# Substitutions in a minibinder against a VRR-NUC domain protein

The binder covered a largely hydrophobic surface of a VRR-NUC domain-containing protein from an Actinomycetes bacterium, formed by a helical stretch, neighbouring strands and their loops. The 92-residue minibinder met this surface with its helices 1 and 4. All structures and binding outcomes described here were computed, and none was measured.

Target: MTVSRIRNNKGHLLEAGWQMQVVQLATLGGWTIAHMPDNRPGRRTGRPQAVVGDTAGFPDLIMLRGVEMLAVELKTNSGRLRPGQQEWLDRFDQMGQALADIIGVACGHLGIDERSAPTIESYLWRPKDVDDVVERLTGGRFVELVGAPTSGQKRDSA

Starting binder: MEEWQKIILKQALIQLEAVIELLGKLFGEENMEKIYEELRELRDNVEKVTYKKFKEFLDKLVSVSEEKSKEFAEKLRDLFLELYELFIGKNN

A model of the two together, with the target as the first chain:
Amino acid sequence: MTVSRIRNNKGHLLEAGWQMQVVQLATLGGWTIAHMPDNRPGRRTGRPQAVVGDTAGFPDLIMLRGVEMLAVELKTNSGRLRPGQQEWLDRFDQMGQALADIIGVACGHLGIDERSAPTIESYLWRPKDVDDVVERLTGGRFVELVGAPTSGQKRDSA
Amino acid sequence: MEEWQKIILKQALIQLEAVIELLGKLFGEENMEKIYEELRELRDNVEKVTYKKFKEFLDKLVSVSEEKSKEFAEKLRDLFLELYELFIGKNN
Repeated sequence: MTVSRIRNNKGHLLEAGWQMQVVQLATLGGWTIAHMPDNRPGRRTGRPQAVVGDTAGFPDLIMLRGVEMLAVELKTNSGRLRPGQQEWLDRFDQMGQALADIIGVACGHLGIDERSAPTIESYLWRPKDVDDVVERLTGGRFVELVGAPTSGQKRDSA
Repeated sequence: MEEWQKIILKQALIQLEAVIELLGKLFGEENMEKIYEELRELRDNVEKVTYKKFKEFLDKLVSVSEEKSKEFAEKLRDLFLELYELFIGKNN
């Protein structure tokens, strides 16, 4: 039978449940997800096909839409980043800043608008960030998320 | 090359094309038609792309850049080589 629950016995959203909700929002927002299910902590998995060194802590999801790329790490509200996970998020952030700097300086020299410029962004998202996730992935369009609690249940905070 | 790597490489090439289009004045328009053609060939045939081919393309982009633009072209090359190495590696 299914081995993943969306919530534990106390109603707390599990990481797999949070991932299902984020994927639902990404699909609504028209994002293509590069599937790397084997990167999640605690799974006995083979590594992704990234062939440059150790890929431990690689982000859970890479999301693509138009010229936008997002590197996304998902945690429960109480989950902690492992050092390798932080290192990967920092690496993607640095690449995104380098890209933005190249574009920004050149656009300033040319006097042109940076609109529609390609981006690389990195995110750590927890269930408490869901409103921000909805805004980033869908532009604010709301849907009933899979595994939403019954009326009156509270989400846990980090 | 795994399917997820092809998706990433295609995206990197899409992003690279967008940067080149945005900054086209820095590269000199008469040189760029061949660059776009080659880039689109790589994008449309990602499964045949190797590190050597990708690096040769990026080096060509630098070589056709006007002197005042070389630094931007080199930074762009270095960034996209880093992306390739990160997701694909040097050994394909």

Each design was built on, and compared with, the best design so far, called the incumbent. All substitutions were in the binder.

## Gln5Glu and Leu26Phe

In helix 1, Gln5 grazed target Gln49 and Ala50, and Leu26 lay against target Ala106 and Leu110. With Gln5Glu and Leu26Phe, the design was likely on par with the incumbent. Glu5 had no stable partner. Phe26 additionally reached target His109, but lost packing at binder Lys25 and Phe72 may have offset this.

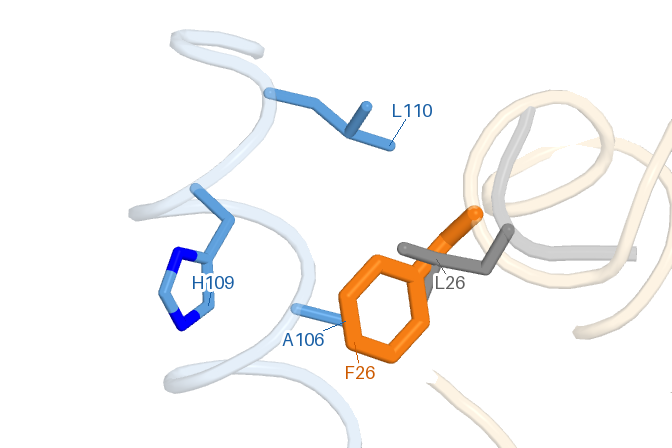
Leu26Phe beside target Ala106, His109 and Leu110, with the old side chain gray, the new one orange and target residues blue. In every panel, a dashed line is a polar contact in that particular model; some don't hold up in repeat predictions, and the text doesn't count them.

## Ile7Glu, Leu22Phe and Leu86Ala

Ile7 brushed target Leu64, Leu22 contacted target Cys107, Ile112 and Ala117, and Leu86 in helix 4 sat against target Trp88, Arg91, Phe92 and Met95. Introducing these substitutions sharply lowered predicted affinity. No reliable binding arrangement emerged, so the cause was uncertain, though alanine would leave much of that aromatic patch uncovered.

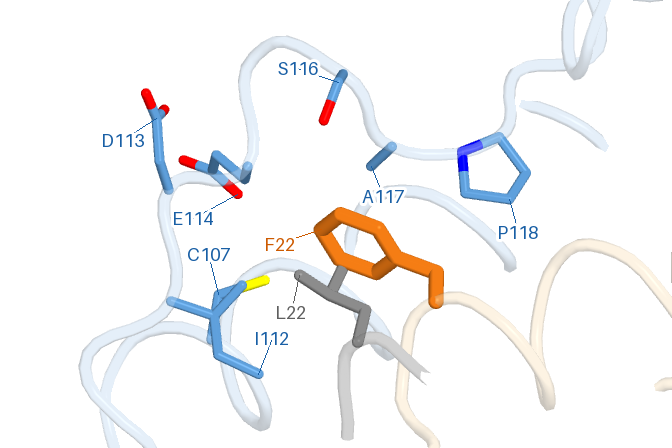
Leu22Phe near target Cys107, Ile112 and Ala117.

## Ile14Val and Val19Asn

Ile14 skimmed target Gly66 and Val67, while Val19 rested on target Ile103 and Pro118. In the presence of Ile14Val and Val19Asn, modelled binding appeared greatly diminished. Val14 remained peripheral, and Asn19 lost Ile103. A polar amide probably suited this hydrophobic site poorly.

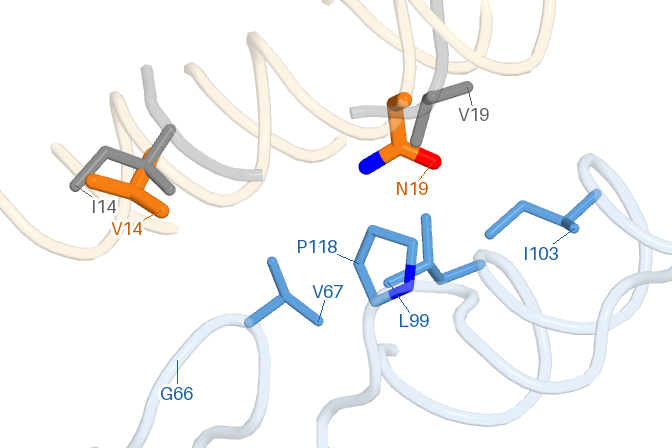
Val19Asn and Ile14Val with target Gly66, Val67, Ile103 and Pro118.

## Gln5Leu, Leu23Ser and Lys25Ile

Gln5 was marginal to the interface, Leu23 contacted target Ala106, and Lys25 contacted target Leu110. The substituted design was predicted to be a poorer binder. Leu5 found no lasting partner and Ile25 retained Leu110, but Ser23 scarcely reached the target, and binder Leu22 and Leu26 lost some packing. Small, polar serine may have weakened this hydrophobic cluster.

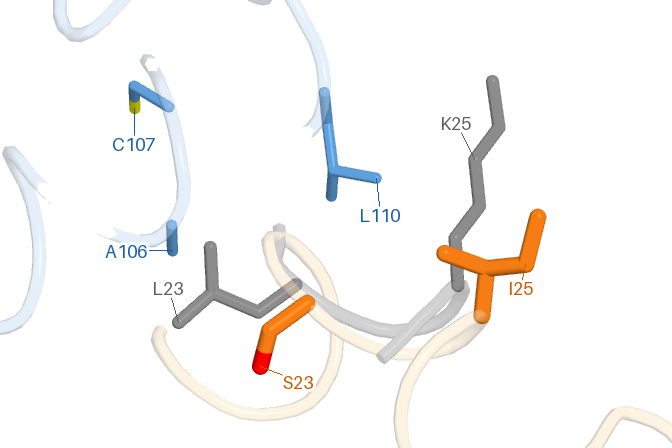
Leu23Ser and Lys25Ile near target Ala106, Cys107 and Leu110.

## Gln5Ile and Gln15Arg

Gln5 lay at the margin, whereas Gln15 hydrogen-bonded to the backbone of target Val67 and Thr119 and leaned on target Pro118. Introducing Gln5Ile and Gln15Arg greatly reduced predicted affinity, and no dependable complex was obtained. Long, charged arginine plausibly could not reproduce glutamine's bridge between the backbone segments.

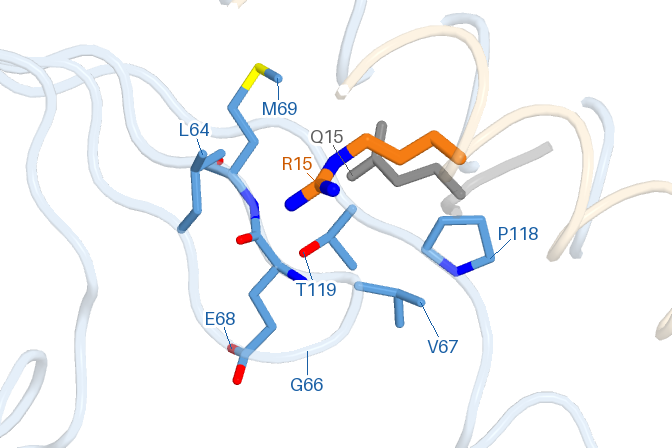
Gln15Arg among target Val67, Pro118 and Thr119.

## Gln11Leu, Leu22Phe, Leu86Ala and Gly89Glu

Gln11 contacted target Leu64 and Met69 and hydrogen-bonded to the backbone of target Gly66 and Glu68. Leu22 lay by target Ile112, Leu86 covered the aromatic patch, and loop residue Gly89 had no regular partner.

With these substitutions, computed binding appeared much weaker. The binder shifted, Leu11 touched target Ile62 and Met69 without hydrogen bonds, and neither Ala86 nor Glu89 engaged the target. Phe22 spread onto target Ile103 and Pro118, apparently too little to compensate.

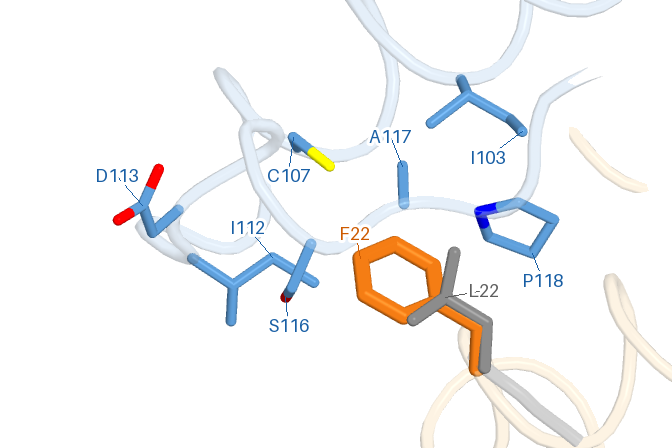
Leu22Phe near target Ile103, Ile112 and Pro118, with the old binder laid onto the new pose.

## Gln11Arg, Gln15His, Gly24Asp and Glu85Lys

Both glutamines bonded to target backbone, Gly24 made no persistent contact, and Glu85 grazed target Val52. This design was likely a far poorer binder than the incumbent. Its position on the target was unresolved, though losing both amides offered a possible explanation.

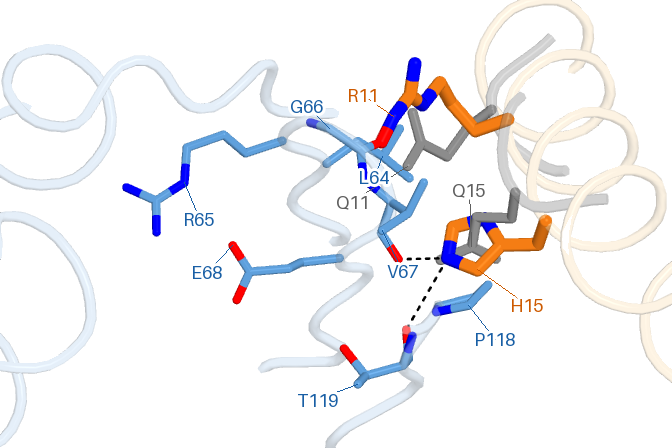
Gln15His and Gln11Arg beside target Gly66, Val67, Glu68 and Thr119.

## Ile14Val and Phe87Tyr

Ile14 skimmed the target loop at Gly66, and Phe87 in helix 4 contacted target Phe58 and Phe92. Introducing Ile14Val and Phe87Tyr left predicted affinity about the same. Tyr87 preserved the aromatic packing and added target Met69, while Val14 stayed peripheral. This tolerance of Val14 pointed to Val19Asn as the cause of the earlier loss.

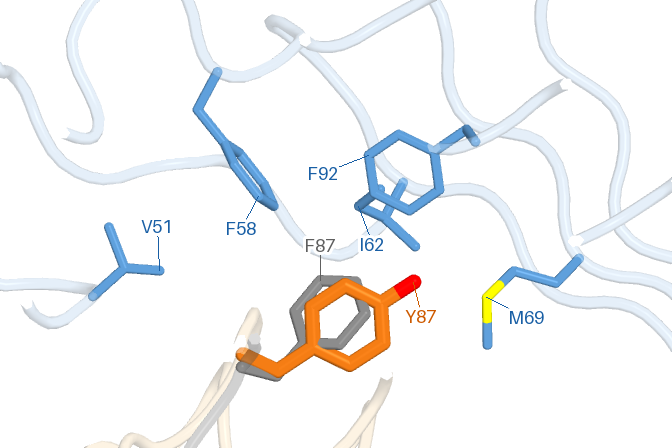
Phe87Tyr among target Phe58, Met69 and Phe92.

## Gln11His and Gln15His

Gln11 bonded to the backbone of target Gly66 and Glu68, and Gln15 to that of target Val67 and Thr119. With both histidines present, modelled binding appeared diminished. His11 retained only packing on Leu64, and His15 kept the Val67 bond but lost Thr119. Rigid rings probably matched the backbone less well than flexible amides.

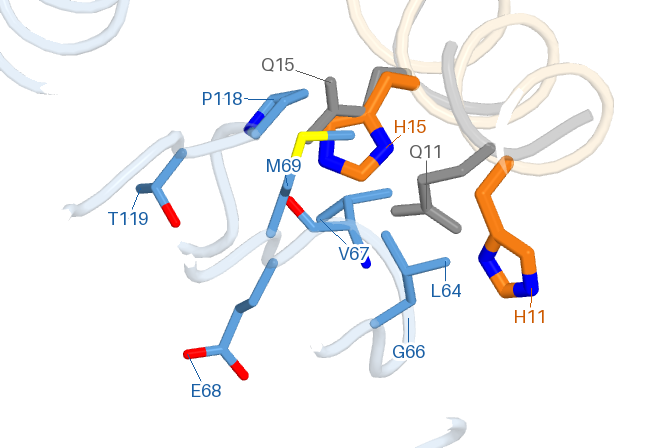
Gln15His and Gln11His near target Leu64, Val67, Glu68 and Thr119.

## Gln15Glu, Leu22Phe, Glu82Asp and Ile88Tyr

Gln15 bridged target backbone segments, Leu22 lay by target Ile112, Glu82 contacted target Met95, and Ile88 had no steady partner. The resulting design was predicted to bind far less well, with no credible placement. Glutamate cannot donate hydrogen bonds as glutamine does, which may have contributed.

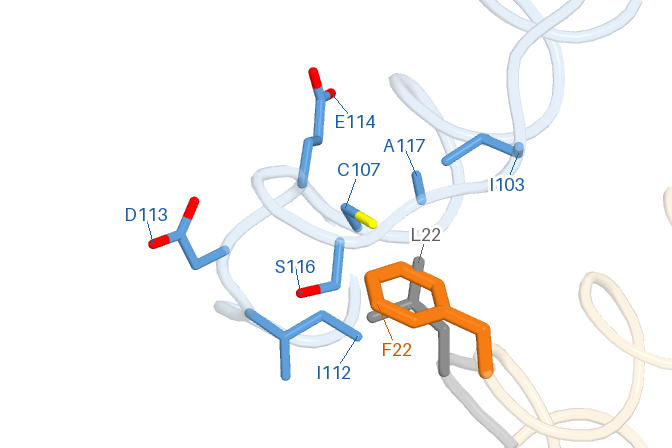
Leu22Phe near target Ile103, Cys107 and Ile112.

## Leu23Ile and Lys75Gln

Leu23 touched target Ala106, and Lys75 in helix 4 touched target Ile102. Introducing Leu23Ile and Lys75Gln raised predicted affinity, and this design became the incumbent. Ile23 added target Leu110, which binder Lys25 relinquished, while Gln75 retained Ile102. Better hydrophobic fit or removal of charge beside Ile102 could have been responsible.

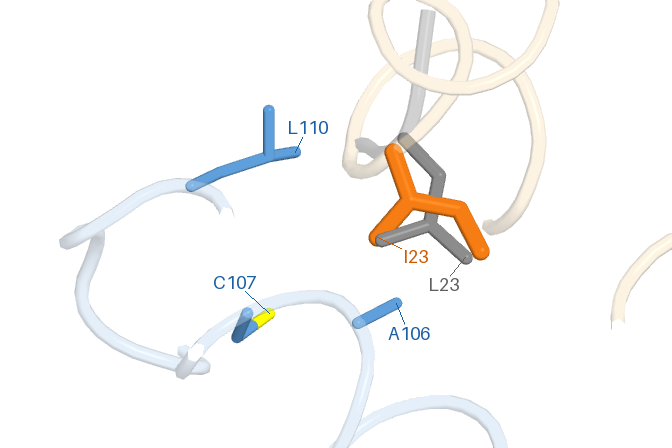
Leu23Ile beside target Ala106, Cys107 and Leu110.

## Ile23Val, Leu83Phe and Leu86Ile

Ile23 contacted target Ala106 and Leu110, Leu83 target Met95 and Ile120, and Leu86 target Trp88, Phe92 and Met95. In the presence of these substitutions, computed binding appeared enhanced, and all three were carried forward.

Val23 added target Cys107, Phe83 exchanged Met95 for target Met69, and Ile86 exchanged Phe92 for target Phe58 and Arg91. Binder Glu82 also reached Arg91. Hydrophobic repacking seemingly outweighed the loss of Gln15's bond to target Val67.

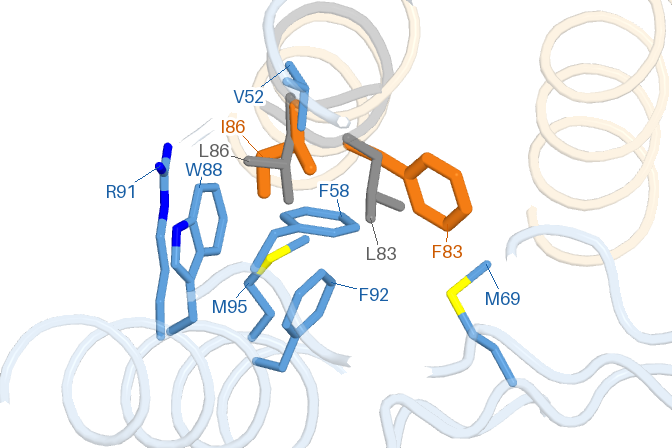
Leu86Ile and Leu83Phe among target Phe58, Met69, Trp88, Arg91 and Met95.

## Ile14Leu and Leu79Val

Ile14 lightly touched target Gly66 and Val67, and Leu79 lay on target Met95 and Leu99. With Ile14Leu and Leu79Val, the design was expected to match the incumbent, which was retained. Leu14 settled against Val67 while the shorter Val79 lost Met95, changes that may have cancelled.

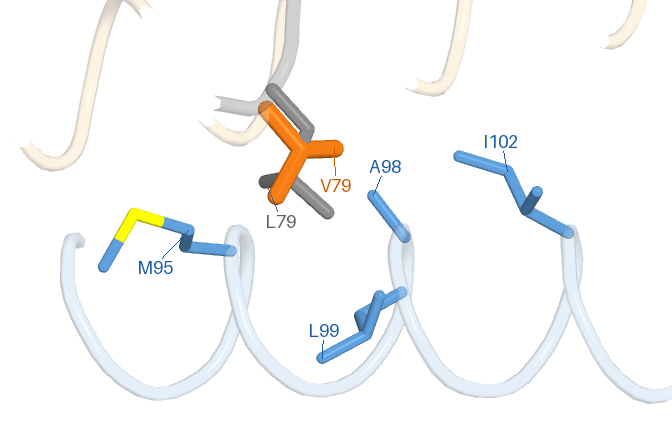
Leu79Val near target Met95 and Leu99.

## Phe83Ile and Phe87Asn

Phe83 contacted target Met69 and Ile120, and Phe87 nestled among target Phe58, Ile62, Met69 and Phe92. Introducing Phe83Ile and Phe87Asn lowered predicted affinity. Both replacements made only glancing contact, probably leaving this hydrophobic region underfilled despite gains along binder helix 1.

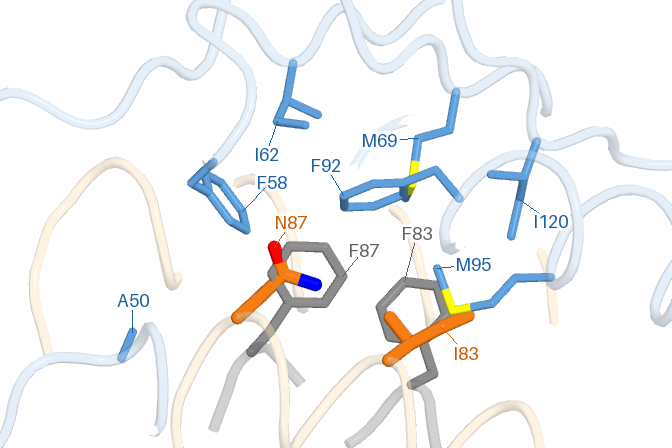
Phe87Asn and Phe83Ile with target Phe58, Ile62, Met69, Phe92 and Ile120.

## Trp4Asn, Gln11Tyr and Leu22Ile

Trp4 touched target His35, Gln11 contacted target Leu64 and bonded to target Gly66, and Leu22 met target Cys107 and Ile112. With these substitutions, modelled binding appeared essentially unaffected, and the incumbent stayed.

Asn4 bonded to the His35 backbone, Tyr11 lay on target Leu64 and Arg65, and Ile22 moved to target Ala117. Binder Gln15 regained its bond to target Val67. Gln11 was thus replaceable here, perhaps through compensation.

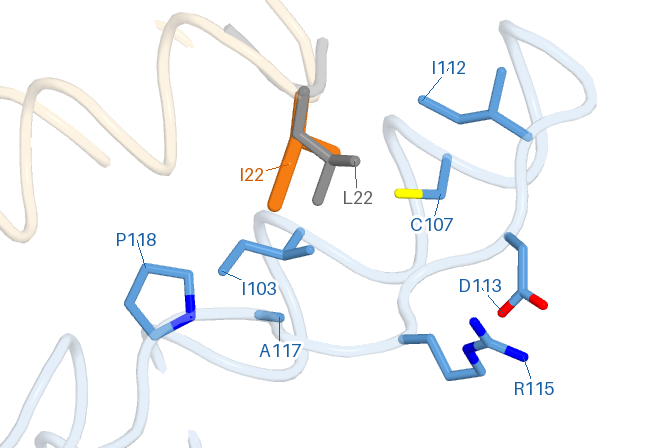
Leu22Ile near target Cys107, Ile112 and Ala117.

## Val19Phe and Phe80Leu

Val19 rested on target Ile103 and Pro118, and Phe80 brushed target Leu99. This design was likely a much poorer binder. Phe19 kept valine's partners and Leu80 disengaged, while binder Ala18, Glu82 and Phe83 lost packing. The bulky ring may have wedged the surfaces apart, although Phe80Leu could also have contributed.

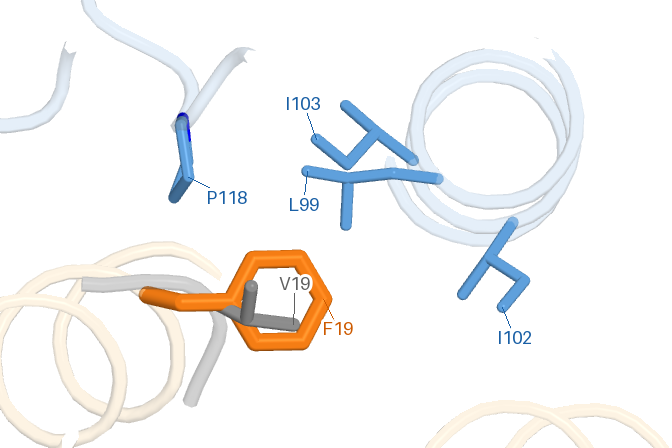
Val19Phe beside target Ile103 and Pro118.

## Ala18Val, Val23Leu, Leu26Ala and Phe83Leu

Ala18 touched target Pro118, Val23 and Leu26 shared target Ala106 and Leu110, and Phe83 met target Met69 and Ile120. Introducing these substitutions raised predicted affinity, giving a new incumbent.

Val18 kept Pro118, Leu23 moved to target Ile102, and Leu83 contacted target Met95 and Ile120. Ala26 retained its partners, added target His109 and hydrogen-bonded to it through the binder backbone. The smaller side chain perhaps allowed a closer approach, but no substitution was isolated.

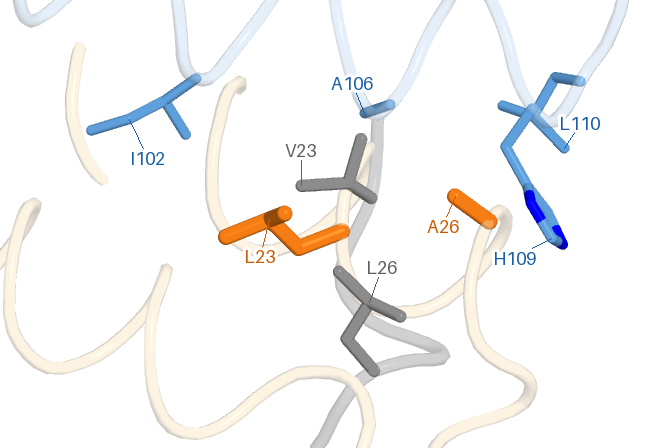
Leu26Ala and Val23Leu near target Ile102, Ala106, His109 and Leu110, with the old binder laid onto the new pose.

## The resulting binder and the target's preferences

This last design was the best overall, with a confidently modelled interface and far better predicted binding than the start. It carried Ala18Val, Leu26Ala, Lys75Gln and Leu86Ile, positions 23 and 83 having returned to leucine.

Final binder: MEEWQKIILKQALIQLEVVIELLGKAFGEENMEKIYEELRELRDNVEKVTYKKFKEFLDKLVSVSEEKSKEFAEQLRDLFLELYEIFIGKNN

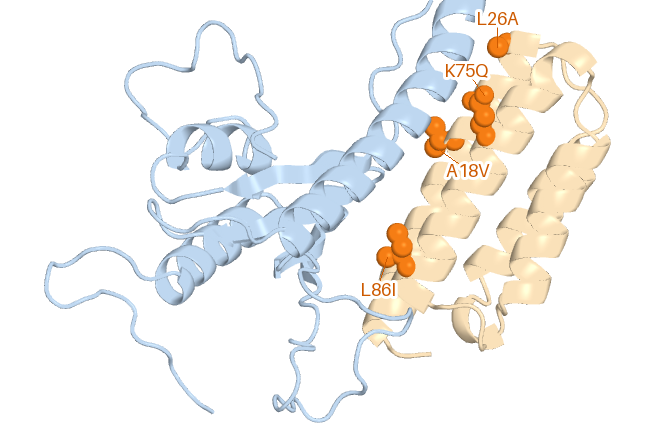
The final complex, with the target pale blue, the binder pale orange and side chains differing from the start as orange spheres.

On binder helix 1, the predictions favored Gln15 bonding to the backbone of target Val67 and Thr119, supported by the more replaceable Gln11. They favored compact valine at 19 against target Ile103 and Pro118, and aliphatic residues at 22 and 23. The best design also placed Val18 on Pro118 and Ala26 beside target His109.

On helix 4, they favored leucine or valine at 79, leucine or phenylalanine at 83, isoleucine or leucine at 86, and an aromatic ring at 87, together covering target Phe58, Trp88, Phe92, Met95, Leu99 and Ile120. Neutral Gln75 lay on target Ile102, and Glu82 formed a salt bridge with target Arg91.

The predictions disfavored designs that replaced Gln15, put polar residues at 19, 23 or 87, put phenylalanine at 19 or 22, or shortened 86 to alanine, although each of these changes was tested only alongside others.